# Interface chemistry of a minibinder against UPF0270 protein CXL00_17740

The target is UPF0270 protein CXL00_17740, from Gammaproteobacteria.

Target sequence: MLIPYDQLESDTLTRLIEDFVTRDGTDNGDETPLQTRVERVRQALSRGTAVIVFDADHQQCQLALKRDVPKEWLED

Starting binder sequence: SWIMRRRRRRRLKRRFIKLTVKFLDKKEKNPNMPGYDEIMRLIKRAMEILKAGEGDDELEEILEKIERLLQ

The two are predicted to dock like this:
Amino acid sequence: MLIPYDQLESDTLTRLIEDFVTRDGTDNGDETPLQTRVERVRQALSRGTAVIVFDADHQQCQLALKRDVPKEWLED
Amino acid sequence: SWIMRRRRRRRLKRRFIKLTVKFLDKKEKNPNMPGYDEIMRLIKRAMEILKAGEGDDELEEILEKIERLLQ
């Protein structure tokens, strides 16, 4: 189930963004600062290319790129 | 009419999302909140109804139950 990012509390949204960027490894010569990566994700949420997904089986929200989300979760 | 049924389904989905967010906020503040298992069962049922594309009366009843449990 998709959750509009603007319905989340500001602190909750920030935590989801930071969790996403720290899980997404950047060892491969990427020197992009953490704060810049966070801002890119904020822009992606604003444009709709990143989404917040409620996973009922794990009872939590996750931030993901829209193209990486299973189609079953994007429907309805 | 078909247009009125689409508008009702959209309103119910928005209400469901708001209630789900409220539940998640309460769960974060109290991981042992009372009624947790029942609310999750109702959320899962509501998601099934939304996927099926029918059952708006049942969906509305489920949302009322979730709302009462979150009070």
């Amino acid at each position: 189930m998709l959750i509009p990012y603007d319905q989340l509390e500001s602190d909750t949204l920030t935590r989801l963004i930071e969790d996403f960027v720290t899980r997404d490894g950047t060892d491969n010569g990427d020197e992009t600062p953490l704060q810049t990566r966070v801002e890119r994700v904020r822009q992606a949420l604003s444009r709709g290319t990143a989404v917040i997904v409620f996973d009922a089986d794990h009872q939590q929200c996750q931030l993901a790129l829209k193209r990486d989300v299973p189609k079953e979760w994007l429907e309805d | 009419s078909w247009i009125m049924r689409r508008r009702r389904r959209r309103r119910l989905k928005r209400r469901f999302i708001k209630l789900t967010v409220k539940f998640l906020d309460k769960k974060e503040k109290n991981p042992n909140m009372p009624g947790y298992d029942e609310i999750m069962r109702l959320i899962k049922r509501a998601m099934e109804i939304l996927k099926a594309g029918e059952g708006d009366d049942e969906l509305e009843e489920i949302l009322e139950k979730i709302e009462r449990l979150l009070q």

All structures and outcomes here are computed predictions, not laboratory measurements.

## The contact faces of helices 1 and 2

Should the binder undergo the mutations valine 21 to glutamine, lysine 27 to threonine and leucine 50 to tyrosine, predicted recognition continues essentially unaltered. Gln21 keeps target Leu8, adds Ile3 and hydrogen-bonds to the Pro4 backbone, while Thr27 and Tyr50 on the binder make little contact. Binder Tyr36 releases target Gln59, perhaps offsetting the gains. The starting design remains the baseline, which only an improvement replaces.

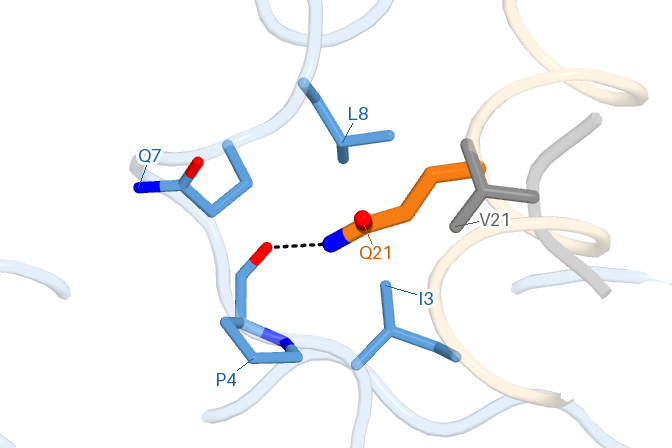
Valine 21 to glutamine, with the old side chain gray, the new one orange, and target Ile3, Pro4, Gln7 and Leu8 blue. These views use one predicted model apiece and draw its polar contacts as dashes; some don't hold up in repeat predictions, and the text doesn't count them.

The variant combining phenylalanine 16 to tryptophan, isoleucine 17 to tryptophan and aspartate 25 to asparagine is dropped, with worse predicted binding. Binder Phe16 and Ile17 originally lie by target Met1, and the variant cannot be placed reliably. Two bulky indoles may crowd the target's N-terminus.

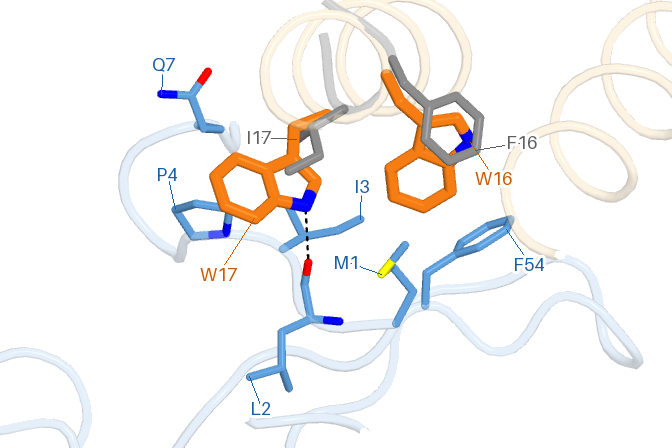
Phenylalanine 16 and isoleucine 17 to tryptophan, beside target Met1 through Pro4, Gln7 and Phe54.

With lysine 51 to arginine in place, the binder is predicted to match the baseline. The charge is conserved, and neither side chain consistently reaches the target.

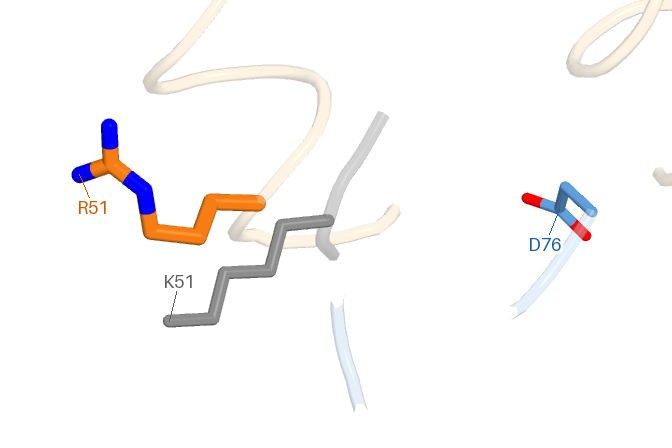
Lysine 51 to arginine, shown with target Asp76.

Should valine 21 to phenylalanine, aspartate 25 to asparagine and methionine 40 to valine be combined, modelled recognition stays about level. Binder Phe21 extends beyond target Leu8 to Ile3, Thr12 and Cys61, and binder Asn25 removes a negative charge near target Glu9. The binder's shorter Val40, however, gives up target Phe54 and Ala56, so gains and losses may cancel.

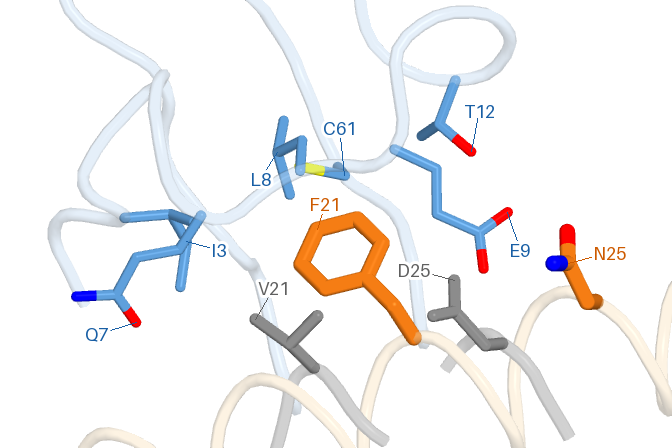
Valine 21 to phenylalanine and aspartate 25 to asparagine, among target Ile3, Leu8, Glu9, Thr12 and Cys61.

The isoleucine 43 to valine variant brings no predicted gain or loss. Both residues rest against target Phe54, suggesting that the extra carbon is dispensable.

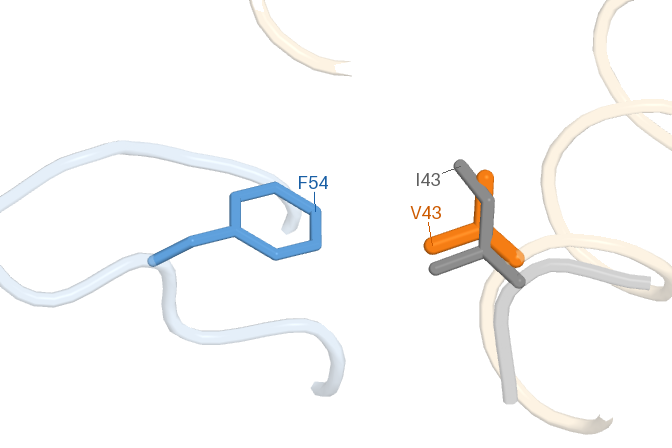
Isoleucine 43 to valine, beside target Phe54.

With leucine 24 to tryptophan, methionine 47 to valine and leucine 50 to histidine, the binder is expected to underperform the baseline. Binder Leu24 and Met47 originally cover target Phe54, whereas position 50 makes no lasting contact. Reshaping that cover may spoil the fit, but no dependable pose emerges to confirm it.

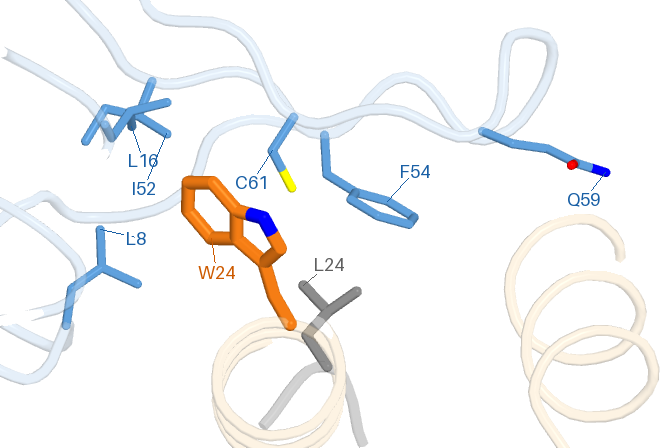
Leucine 24 to tryptophan, among target Leu8, Leu16, Ile52, Phe54, Gln59 and Cys61.

## Helix 1 and the target's N-terminal segment

Should isoleucine 17 to threonine, valine 21 to glutamate and methionine 47 to glycine be introduced, predicted recognition deteriorates sharply. In the baseline, these positions respectively graze the target's N-terminus, meet its Leu8, and cover its Phe54 and Ala56. The variant's placement is uncertain, but trading nonpolar side chains for a hydroxyl, a charge and a gap plausibly erodes hydrophobic burial.

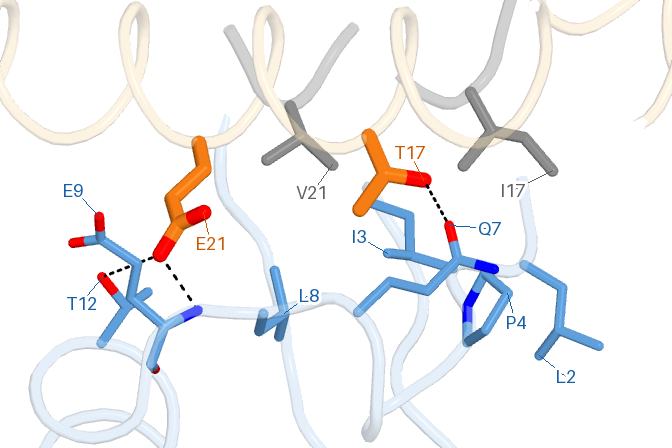
Isoleucine 17 to threonine and valine 21 to glutamate, near target Ile3, Pro4, Leu8 and Glu9.

The threonine 20 to isoleucine variant is a keeper, predicted to bind far better. Ile20 retains target Met1 and Phe54 and adds Ile3, while binder Ile17 settles against target Met1. Isoleucine preserves threonine's branching but replaces the hydroxyl with a larger hydrocarbon group, which probably fills this nonpolar site without the cost of burying a polar atom. This design becomes the baseline.

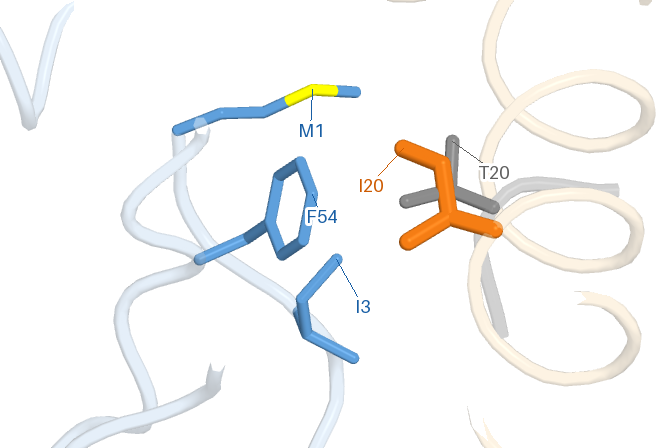
Threonine 20 to isoleucine, against target Met1, Ile3 and Phe54.

With lysine 18 to serine and isoleucine 20 to tryptophan, the binder is predicted to fall far below the baseline. Binder Lys18 only brushes target Gln7, so suspicion falls on the tryptophan, probably too large for the space among target Met1, Ile3 and Phe54. This round yields no trustworthy pose and does not separate the mutations.

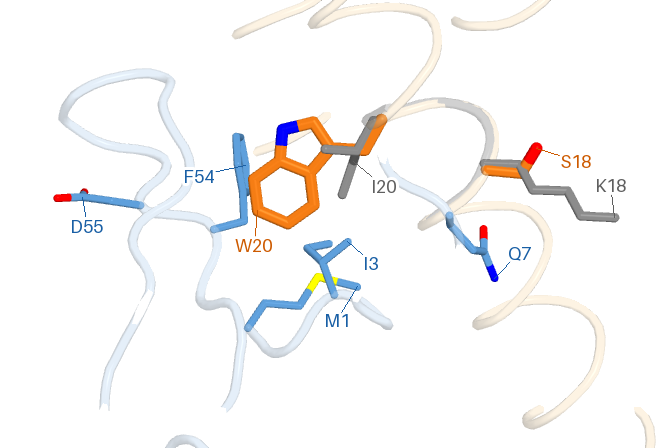
Isoleucine 20 to tryptophan and lysine 18 to serine, overlaid on the earlier pose, with target Met1, Ile3, Gln7 and Phe54.

Should valine 21 to isoleucine and glutamate 28 to asparagine be made together, recognition is predicted to improve. Binder Val21 meets only target Gln7 in this baseline, whereas isoleucine also reaches Ile3, Pro4 and Leu8. Binder Asn28 exchanges a salt bridge with target Arg15 for a hydrogen bond and lies against both Arg15 and Thr12. Either mutation could be responsible, and both are carried forward.

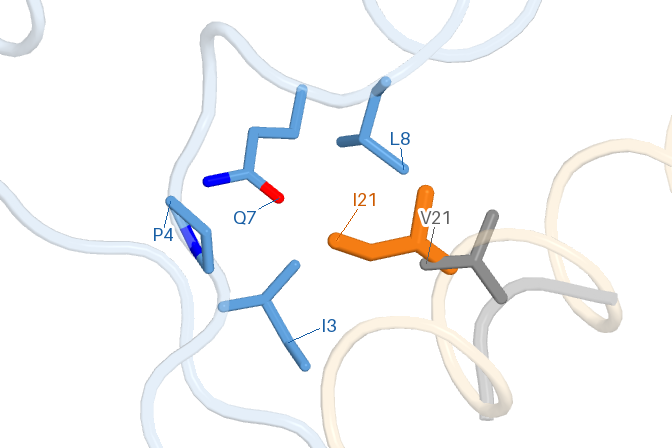
Valine 21 to isoleucine, beside target Ile3, Pro4, Gln7 and Leu8.

## The polar rim and the adjoining core

The variant with aspartate 25 to serine, lysine 29 to arginine and lysine 44 to glutamine shows neither gain nor loss in predicted binding. Binder positions 25 and 29 still offer target Glu9 a hydrogen bond and a salt bridge, and position 44 stays on target Ala56, adding a bond to its backbone. These polar exchanges appear roughly equivalent.

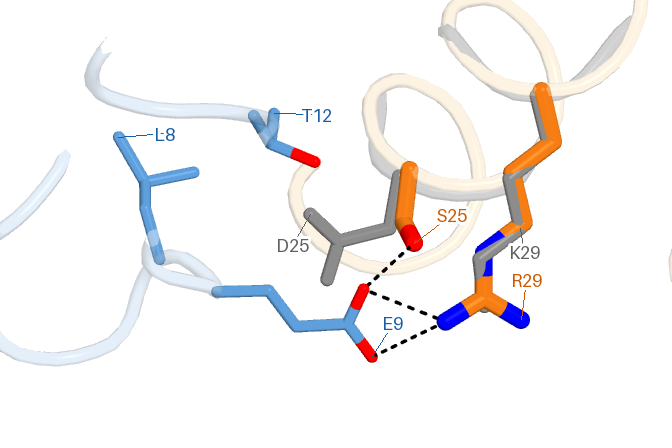
Aspartate 25 to serine and lysine 29 to arginine, near target Leu8, Glu9 and Thr12.

With isoleucine 21 to phenylalanine, the binder is computed to underperform the baseline by a wide margin. The ring keeps target Leu8 but leaves Ile3, Pro4 and Gln7 for Thr12 and Cys61, and the pose shifts. Phenylalanine is tolerated in the fourth round, but with different neighbours and against a weaker predicted baseline. Here it seems to disrupt a closer fit.

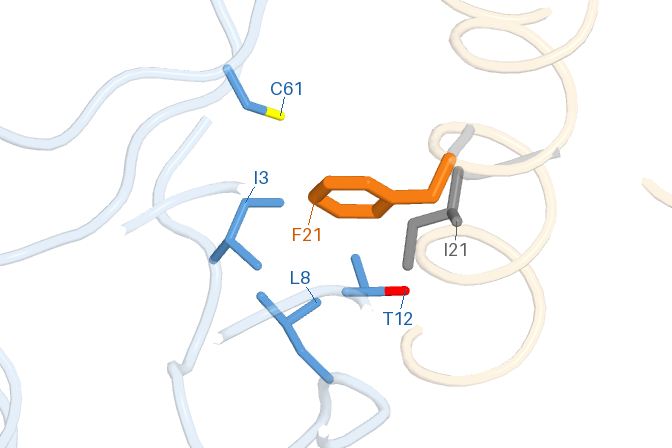
Isoleucine 21 to phenylalanine, the old binder overlaid on the new pose, with target Ile3, Leu8, Thr12 and Cys61.

Should isoleucine 20 to alanine, asparagine 28 to glutamine and tyrosine 36 to serine be combined, modelled recognition deteriorates greatly. The alanine loses target Ile3 and Phe54, the glutamine lacks the hydrogen bond to target Arg15, and the serine no longer holds target Gln59. A cavity at binder position 20 is a likely contributor.

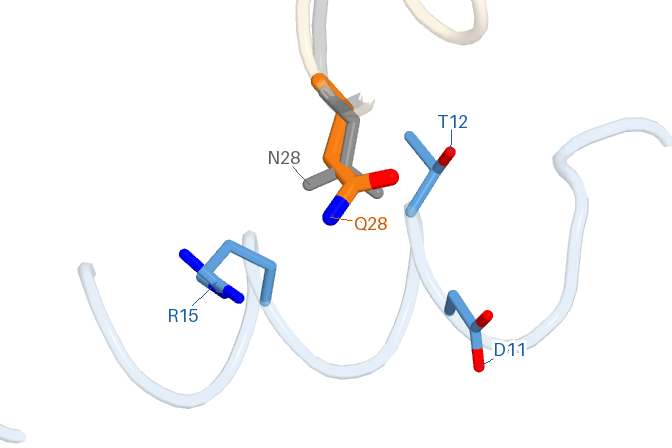
Asparagine 28 to glutamine, near target Asp11, Thr12 and Arg15.

## Along helix 1 and its flanks

The arginine 6 to isoleucine variant is neutral in predicted binding. Neither residue engages the target. Binder Tyr36 slips off target Gln59 without evident cost.

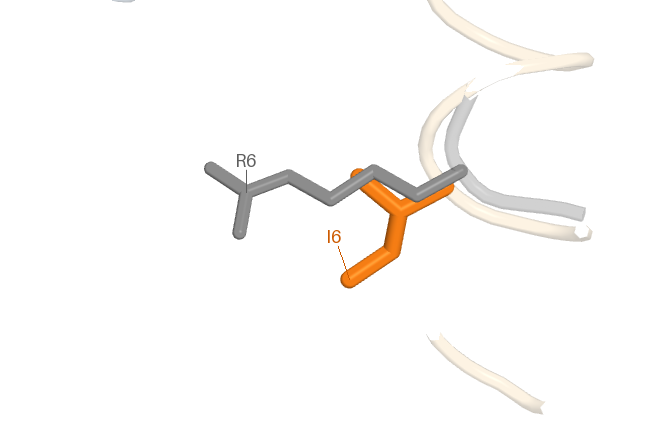
Arginine 6 to isoleucine, with no target residue near enough to draw.

With isoleucine 17 to leucine, the binder is expected to match the baseline. Leucine keeps target Met1 and Pro4 and adds Ile3, although binder Ile21 loses target Pro4, among other lapsed contacts. Either isomer appears to supply adequate nonpolar surface.

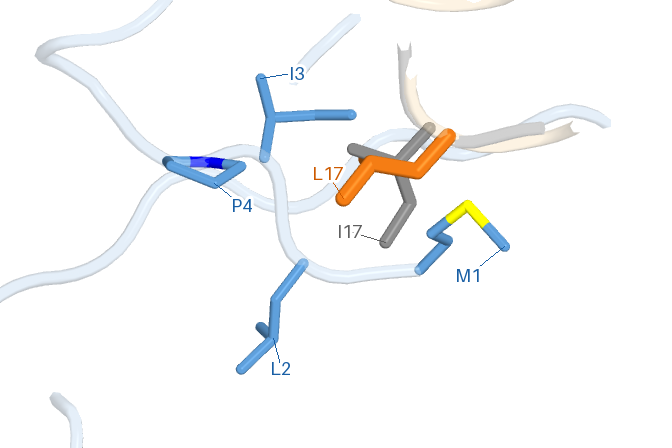
Isoleucine 17 to leucine, beside target Met1, Leu2, Ile3 and Pro4.

Should isoleucine 20 to valine and asparagine 28 to arginine be introduced, predicted recognition declines steeply. The valine touches target Met1 and Phe54 but misses Ile3. The arginine forms a salt bridge with target Glu9 and a hydrogen bond with Thr12, yet brings positive charge close to Arg15. Looser packing and repulsion may both contribute.

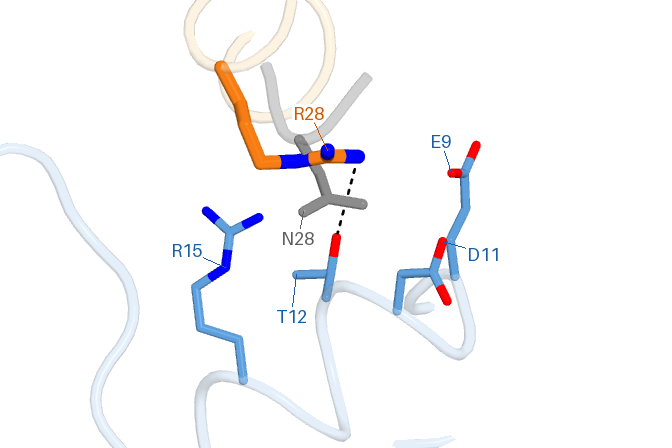
Asparagine 28 to arginine, among target Glu9, Asp11, Thr12 and Arg15.

The variant with phenylalanine 16 to leucine, phenylalanine 23 to methionine and glutamate 64 to aspartate is kept, with better predicted binding. Binder Leu16 retains target Met1, flexible Met23 of the binder makes a new contact with target Phe54, and position 64 stays off the interface. Binder Arg14 and Lys44 gain salt bridges to target Asp76 and Asp57, respectively, while binder Leu24 leaves target Phe54. The methionine is a plausible contributor, although no mutation is tested alone.

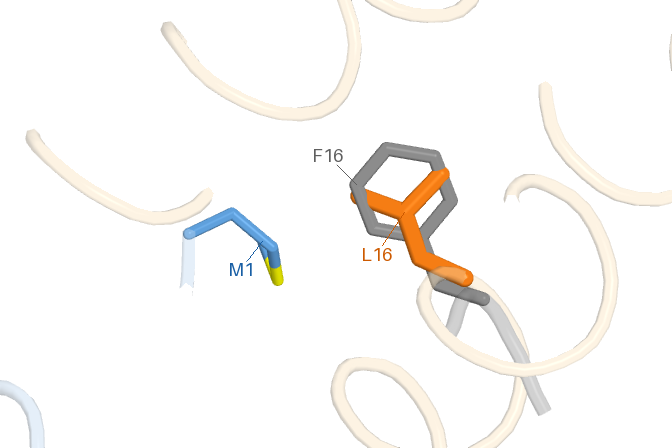
Phenylalanine 16 to leucine, beside target Met1.

## The assembled interface

That last variant is the best design overall, predicted to bind far better than the start through a confidently modelled interface. It carries Leu16, Ile20, Ile21, Met23, Asn28 and Asp64.

Final binder sequence: SWIMRRRRRRRLKRRLIKLIIKMLDKKNKNPNMPGYDEIMRLIKRAMEILKAGEGDDELEEILDKIERLLQ

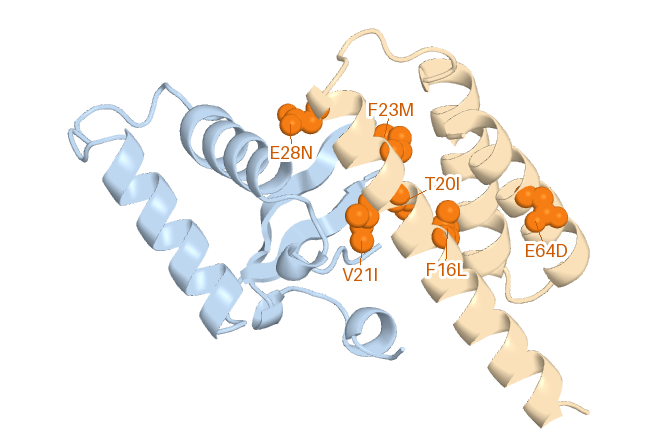
The final complex, with the target pale blue, the binder pale orange and side chains that differ from the start as orange spheres.

The predictions favor medium-sized hydrophobic side chains along binder helix 1. The clearest evidence supports isoleucine at position 20, against target Ile3 and Phe54, and at position 21, against target Ile3, Pro4, Gln7 and Leu8. Binder Leu16, Ile17 and Leu24 extend this surface, while Met23, Met40, Ile43 and Met47 surround target Phe54. Leucine at 17 and valine at 43 are tolerated.

At the rim, the favored chemistry is polar: binder Asn28 beside target Thr12, and basic binder residues at 14, 29 and 44 opposite target Asp76, Glu9 and Asp57.

The predictions disfavor threonine at binder position 20 and, once both isoleucines are present, phenylalanine at 21. On the less direct evidence of combined mutations, they also discourage alanine, valine or tryptophan at 20, tryptophan at 16, 17 or 24, stripping hydrophobic surface from 17, 21 and 47 together, and arginine at 28 beside target Arg15.